# Antibody Fv variants against bacterial carboxymuconolactone decarboxylase

Target, carboxymuconolactone decarboxylase (residues named without a prefix): MTDTRNSDPGRDARGLEAARQLYRQRLDEIAPALAQMTDDVLFGGLWERPQLSKRDRSLITCTALVALGATEQMATHFPRALENGVTREELVEMITHMAYYSGWPSAVSAAMRAWEILARE

Starting Fv (heavy chain H: and light chain L:, each numbered sequentially): VH: QVQLVQSGAEVKKPGASVKVSCKAFGYKRLGVKDHWVRQAPGQGLEWVGWILFGIGYTRYAQKFQGRVTMTRDTSISTAYMELSRLRSDDTAVYYCARVVPGEFRPPGIYWGQGTMVTVSS VL: DIQMTQSPSSVSASVGDRVTIACQASQSIVSNLNWYQQRPGKAPQLLIYKASNLESGVPSRFSGSGSGTDFTLTINSLQPEDFATYYCQQDYDDTWTFGGGTKLEIK

Modelled complex:
Amino acid sequence: MTDTRNSDPGRDARGLEAARQLYRQRLDEIAPALAQMTDDVLFGGLWERPQLSKRDRSLITCTALVALGATEQMATHFPRALENGVTREELVEMITHMAYYSGWPSAVSAAMRAWEILARE
Amino acid sequence: QVQLVQSGAEVKKPGASVKVSCKAFGYKRLGVKDHWVRQAPGQGLEWVGWILFGIGYTRYAQKFQGRVTMTRDTSISTAYMELSRLRSDDTAVYYCARVVPGEFRPPGIYWGQGTMVTVSS
Amino acid sequence: DIQMTQSPSSVSASVGDRVTIACQASQSIVSNLNWYQQRPGKAPQLLIYKASNLESGVPSRFSGSGSGTDFTLTINSLQPEDFATYYCQQDYDDTWTFGGGTKLEIK
């Protein structure tokens, strides 16, 4: 049994990981078909196609999340973009770029989310 | 839990082919990537290639290109690796390793027990 | 192709010692590095993924660090069951490359 007393979700890297795992558990419970398709079709299928690199797929995905204002999913995709070779500078520049194309409020929200997810690592 | 069970040991003559199977139990989703890794006696680990179990795409290490074929049968949850034109330096234990996707949890990597292939005249 | 250089190739140590194993990639792999333990006659077992994250059930005396090209596995307070061969492995470029391995032997 894990002691969750010291893992306040959303506070640090370990808290972010714990929050992601809880999020997935809840998704499995409420929308199991969506959860299954996320694993089997999206990440186990689309993301493994060779026509675009994982780096390019991450940058495209993060751009779409900024445009949609989908800040919850940024907790997964911003760190994944870094793992896939997008730099922190590039990610921040994309957010700045998107202020001009998807709207200022969406870009600022993404910037605040990036601060929460990335700057404190 | 995921368990991978491989076919039994093989003894082959130079110039022959061998086909090793890897049957999965527990996790039968299609969105997995099955790697093959070999280890010659007293030597390190050497990657042979992978197959995307659901869609059948493959990638092979250049050393094995032209001699290896990876296939699968989704109806019996089994992946295959066939190595042709065997040489004595193909003598090794051949492992399958399944990468299970994890959007919001650590990816799972599960190993088969290994299959000894001995190539001798 | 990404080459992985692992050092030392072997190390002798006593129970209770601290052991450090190094791994160097020929180009940046960011944090896409795994560490494996392999006991004789057994399949490799994942210890650490994404450079620094312990796999479930792995004792906390194991730790990993590094990013880019230089990575380290550290075993604090070595136990009898830790005498095995250790491999680093990159998974950045849709291929796998293993280091040459480090055999950890009892002194």

All structures and effects on binding are computed predictions, not measurements.

Trial 1. With H:E103Y and H:P106N, both in CDR-H3, predicted affinity rises. H:Glu103 lies against Phe43 and Thr76 and forms a salt bridge with Arg80. The tyrosine gives up that bridge but extends the packing to Thr38 and His77, suggesting that this patch suits an aromatic ring. H:Asn106 only grazes the target, as the proline does, though neither edit is tested alone. Both enter the parent sequence.

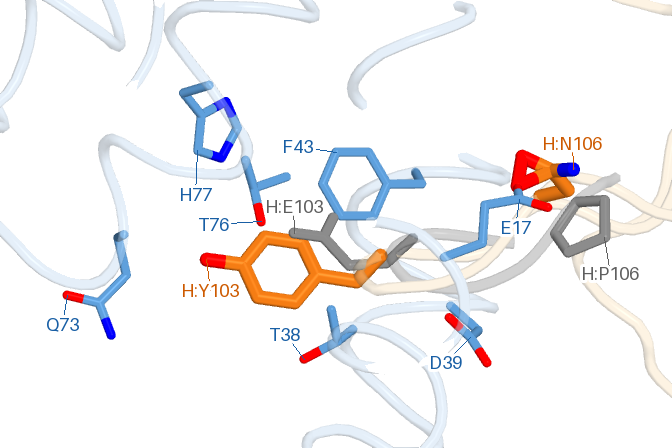
H:E103Y and H:P106N near Glu17, Thr38, Phe43, Thr76 and His77, with old side chains in gray, new ones in orange and target residues in blue. In every panel, a dashed line is a polar contact in that particular model; a bond that most other predictions lack is treated as absent in the text.

Trial 2. H:F104T in CDR-H3 is predicted to be tolerated. The phenylalanine rests on Arg20, Tyr23 and Arg24, while the smaller threonine reaches only Arg20. The H:Arg29 salt bridge to Asp40 also goes, but new backbone hydrogen bonds, from H:Leu30 to Asp40 and H:Arg105 to Glu17, may compensate. The parent sequence is unchanged.

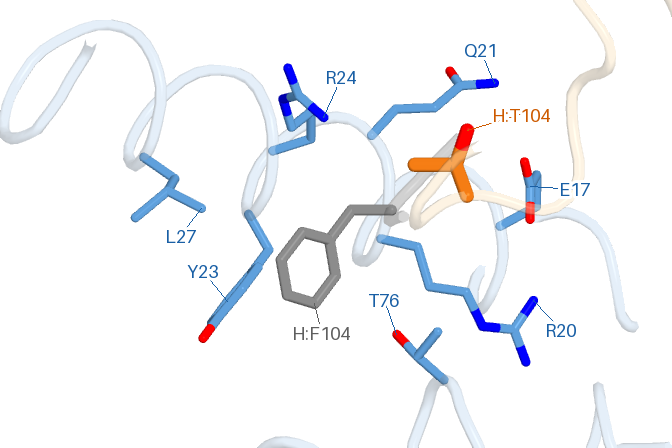
H:F104T beside target residues Arg20, Tyr23 and Arg24.

Trial 3. The neighboring edit H:R105Q ranks about the same as the parent sequence. Neutral glutamine loses the arginine's salt bridge to Asp39 and merely brushes Arg20 and Arg24, and H:Arg29 again loses its bridge to Asp40. The contacts do not explain why these losses have so little effect. The edit is not kept.

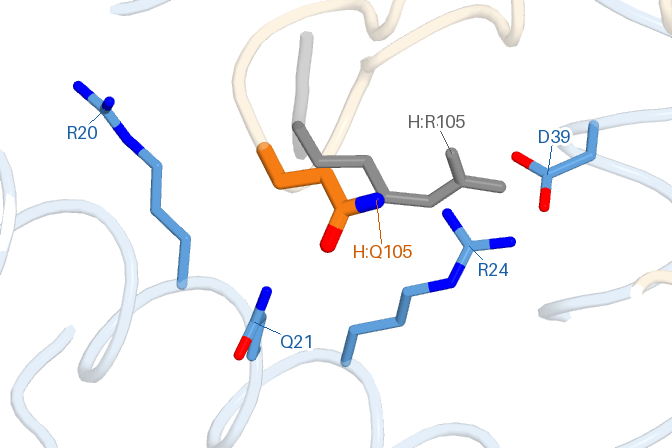
H:R105Q with target residues Arg20, Arg24 and Asp39.

Trial 4. Together, H:G54R in CDR-H2 and L:Y92F in CDR-L3 are predicted to be advantageous. Where glycine has no lasting contact, H:Arg54 forms a salt bridge with Asp40. L:Phe92 covers Asn84 and Gly85 as the tyrosine does, so that packing needs no hydroxyl. Elsewhere, H:Arg29 trades its bridges to Asp39 and Asp40 for a hydrogen bond to Gln36, the H:Leu30 backbone bonds to Asp40, and H:Pro101 meets Phe43. The new charge pair plausibly contributes, but the edits are not separated. Both are carried forward.

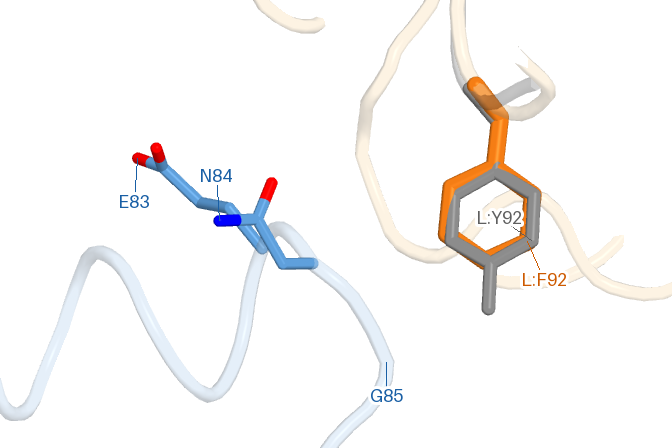
L:Y92F next to target residues Glu83, Asn84 and Gly85.

Trial 5. Predicted affinity falls with H:F104P and the CDR-L3 edit L:D94A. H:Phe104 spans Arg20, Tyr23, Arg24 and Thr76, whereas proline, which also constrains the backbone, scarcely reaches Arg20. L:Ala94 loses both the aspartate's salt bridge to Lys54 and its proximity to the like-charged Glu48. The H:Arg54 bridge to Asp40 breaks too. Either edit could be responsible, and neither is kept.

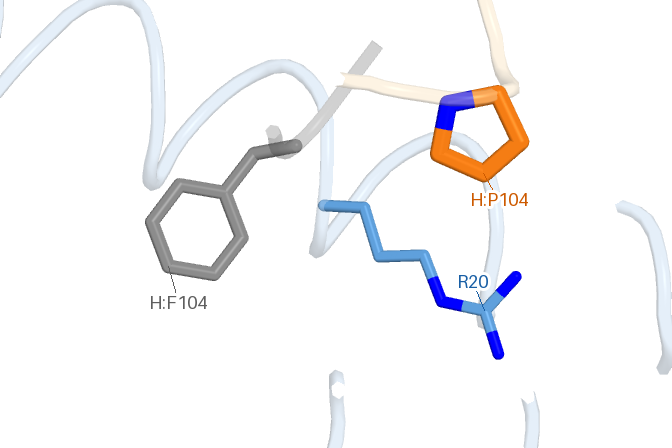
H:F104P near target Arg20, with the old binder laid onto the new pose.

Trial 6. H:I55D in CDR-H2 ranks far better. Isoleucine makes only glancing contact with Arg49, while aspartate forms a salt bridge with it. H:Leu52 and H:Tyr57 also settle against Arg49, and H:Tyr57 against Gln51, although H:Arg29 leaves Gln36 and H:Tyr103 leaves Thr38. A complementary charge probably helps seat the whole loop around the target arginine. The edit joins the parent sequence.

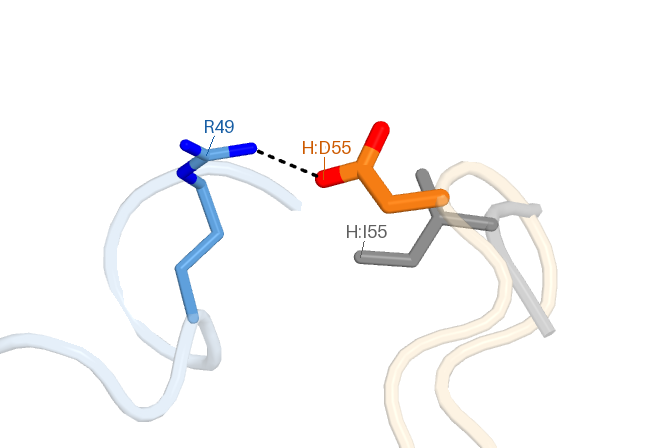
H:I55D alongside target Arg49.

Trial 7. Combining H:R54I with H:R105Y gives lower predicted affinity. H:Ile54 cannot form the salt bridge to Asp40 and only skims the surface, and the H:Gly31 backbone bond to Asp40 disappears. H:Arg105, which now pairs with Asp28, becomes a tyrosine that hydrogen-bonds to Asp28 and lies along Ala35, Gln36 and Asp39. The added packing apparently does not repay the loss of positive charge facing this acidic stretch. Both edits are dropped.

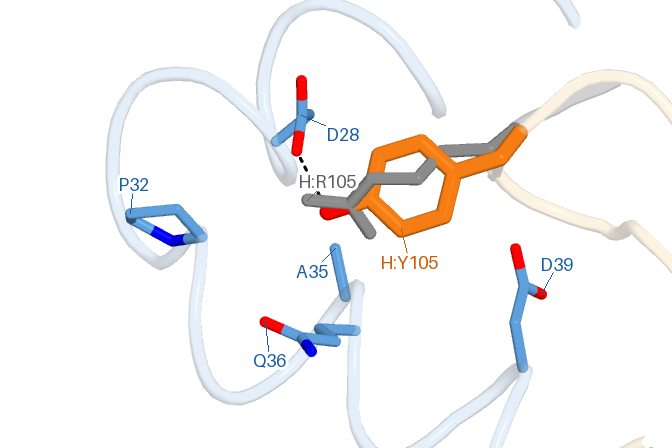
H:R105Y among target residues Asp28, Ala35, Gln36 and Asp39.

Trial 8. H:W50Y in CDR-H2 is predicted to be damaging. Tryptophan lightly touches Glu48 and Pro50, and tyrosine only Pro50. Farther away, H:Tyr57 loses Gln51 and L:Asp94 loses Lys54, while H:Arg29 gains contact with Asp39. With so little direct contact, the larger ring may matter mainly as a support for nearby loops. The parent sequence keeps tryptophan.

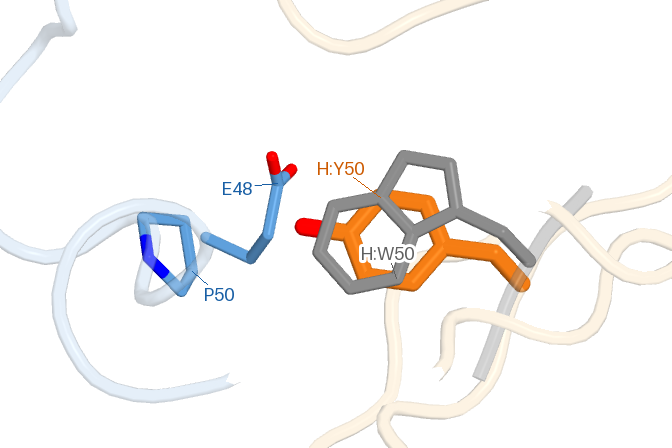
H:W50Y near target residues Glu48 and Pro50.

Trial 9. Predicted affinity falls with H:P101L in CDR-H3. Proline fits against Phe43 and Gly44, whereas leucine contacts Gly44 and Glu48, and the H:Arg54 bridge to Asp40 is lost. The compact, rigid proline may hold the loop in a shape that suits this helix. The edit is not kept.

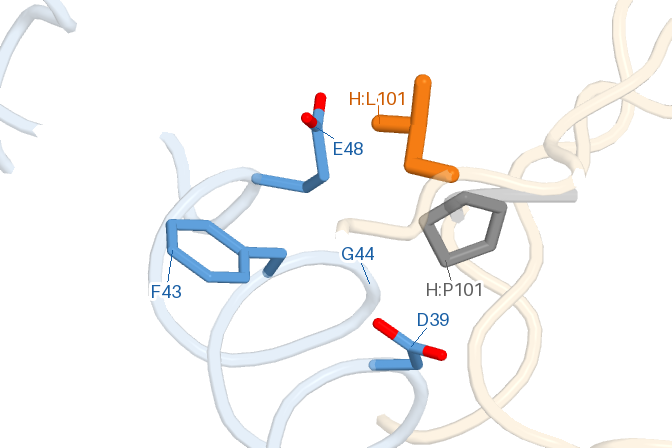
H:P101L with target residues Phe43, Gly44 and Glu48.

Trial 10. The pair H:R54I and H:R105T ranks worse. H:Ile54 again forfeits the Asp40 bridge. H:Thr105 retains the backbone hydrogen bond to Asp39 and bonds to it through the side chain as well, but loses Asp28 and Gln36. Neutral hydrogen bonding seems not to replace the missing charge pairs, and the parent sequence stands.

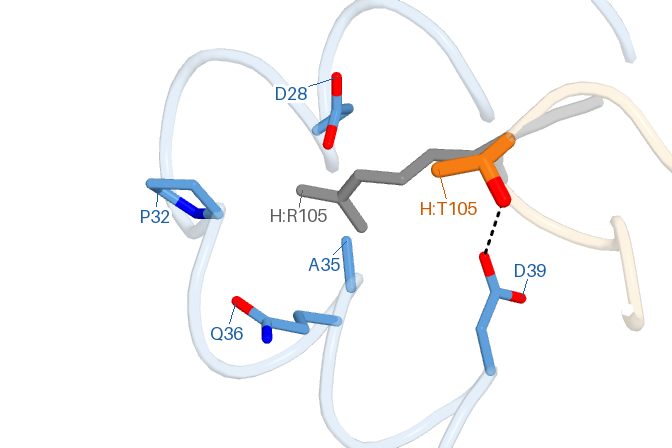
H:R105T beside target residues Asp28, Gln36 and Asp39.

Trial 11. For H:P101L with H:R105Y, predicted affinity is lower. Leucine again exchanges Phe43 for Glu48. This time the tyrosine hardly reaches Asp39, and the arginine's contacts with Asp28 and Gln36 are gone. Since H:P101L ranks worse alone, the tyrosine's share is uncertain. Neither edit is retained.

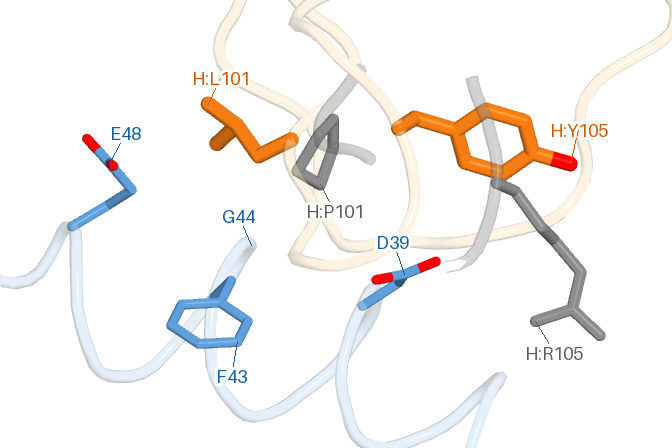
H:R105Y and H:P101L near target Asp39, Phe43, Gly44 and Glu48, with the old binder laid onto the new pose.

Trial 12. H:R54Q plus H:F104R is predicted to be damaging. Glutamine loses the Asp40 bridge. H:Arg104 forms salt bridges with Asp28 and Asp39 but gives up the phenylalanine's packing against Arg24, Leu27 and Thr38, while H:Arg105 loses Asp28 and Gln36. The new arginine may largely be taking over its neighbor's partners. The parent sequence is unchanged.

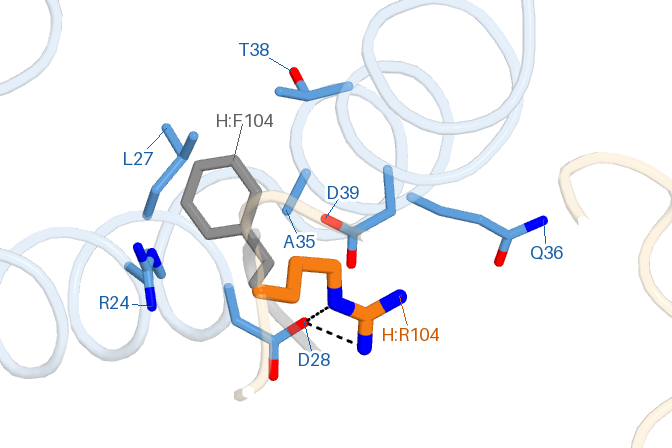
H:F104R among target residues Arg24, Leu27, Asp28, Ala35 and Asp39.

Trial 13. With H:R54I and the CDR-L1 edit L:N32H, the design ranks worse. Histidine preserves the asparagine's hydrogen bond to the Glu83 backbone, while Asp40 loses its bonds to H:Arg54 and H:Gly31. Every variant replacing H:Arg54 ranks worse, which points to its salt bridge, although each carries another edit. Both edits are dropped.

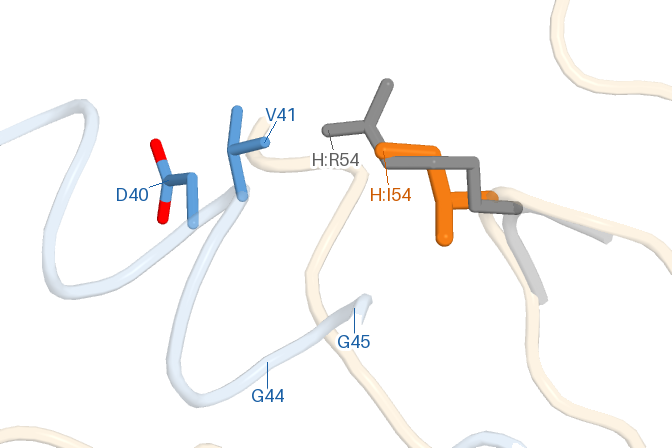
H:R54I near target residues Asp40, Val41, Gly44 and Gly45.

Trial 14. Predicted affinity falls sharply with H:G31V in CDR-H1 and H:R105I. Valine presses against Asp40 and Gly44 in place of the glycine's backbone hydrogen bond to Asp40. H:Ile105 rests on Asp39 without the arginine's polar bonds. The pose shifts, and the bridges from H:Arg54 to Asp40 and H:Asp55 to Arg49 break. Added bulk at H:31 may displace the Fv, but that edit is not isolated. Neither is kept.

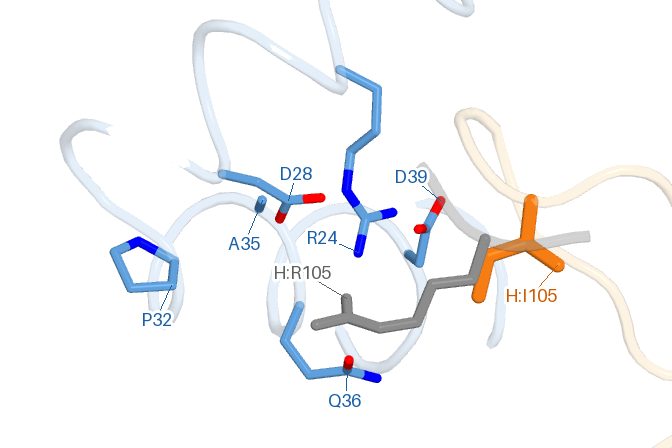
H:R105I with target residues Asp28, Ala35, Gln36 and Asp39.

Trial 15. L:D93S in CDR-L3 leaves predicted affinity about level. Neither side chain holds a contact with the target. The adjacent L:Asp94 loses its bridge to Lys54 but also moves clear of Glu48, changes that may cancel. The edit is not carried forward.

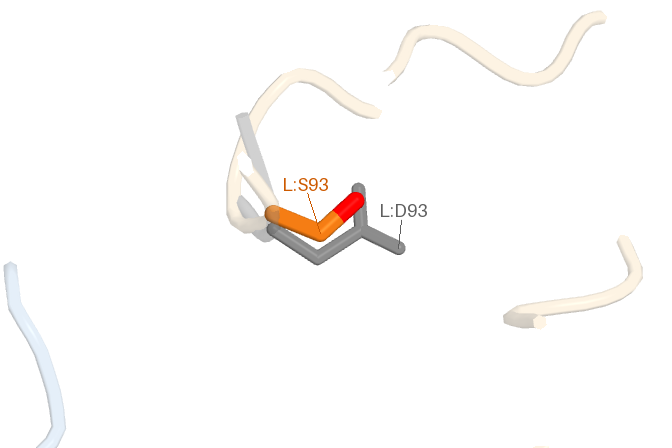
L:D93S, with no target residue close enough to be drawn.

The best design is the parent sequence from trial 6, which ranks far better than the start and carries H:G54R, H:I55D, H:E103Y, H:P106N and L:Y92F.

Final sequence: VH: QVQLVQSGAEVKKPGASVKVSCKAFGYKRLGVKDHWVRQAPGQGLEWVGWILFRDGYTRYAQKFQGRVTMTRDTSISTAYMELSRLRSDDTAVYYCARVVPGYFRNPGIYWGQGTMVTVSS VL: DIQMTQSPSSVSASVGDRVTIACQASQSIVSNLNWYQQRPGKAPQLLIYKASNLESGVPSRFSGSGSGTDFTLTINSLQPEDFATYYCQQDFDDTWTFGGGTKLEIK

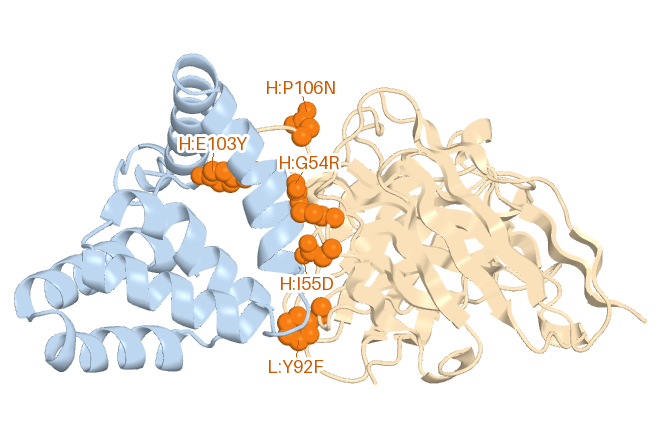
The whole final complex, with the target in pale blue, the binder in pale orange and side chains that differ from the start as orange spheres.

The predictions favor a binder that matches the target's charges patch by patch, mostly through the heavy chain. The clearest case is aspartate at H:55 opposite Arg49. In the confidently modelled final interface, H:Arg54 and H:Arg29 pair with Asp40, H:Arg105 with Asp28, and the unedited H:Lys33 with Glu48. Support for arginine at H:105 is limited, since glutamine is tolerated in an earlier parent sequence and later replacements all accompany other edits.

Between these charges, the predictions favor rings: tyrosine at H:103 against Phe43 and Thr76, proline at H:101 against Phe43 and Gly44, and tryptophan at H:50. H:Tyr57 covers Arg49 through Gln51, and H:Phe104 lies between Leu27 and Ala35, though threonine is tolerated there earlier. The light chain adds a hydrogen bond from L:32 and an aromatic ring at L:92, while L:93 accepts serine.

The models argue against removing the positive charge at H:54, exchanging H:Pro101 for leucine or shrinking H:Trp50 to tyrosine. The largest predicted loss comes from placing branched hydrophobic side chains at both H:31 and H:105, where glycine and arginine otherwise bond to the target's aspartates.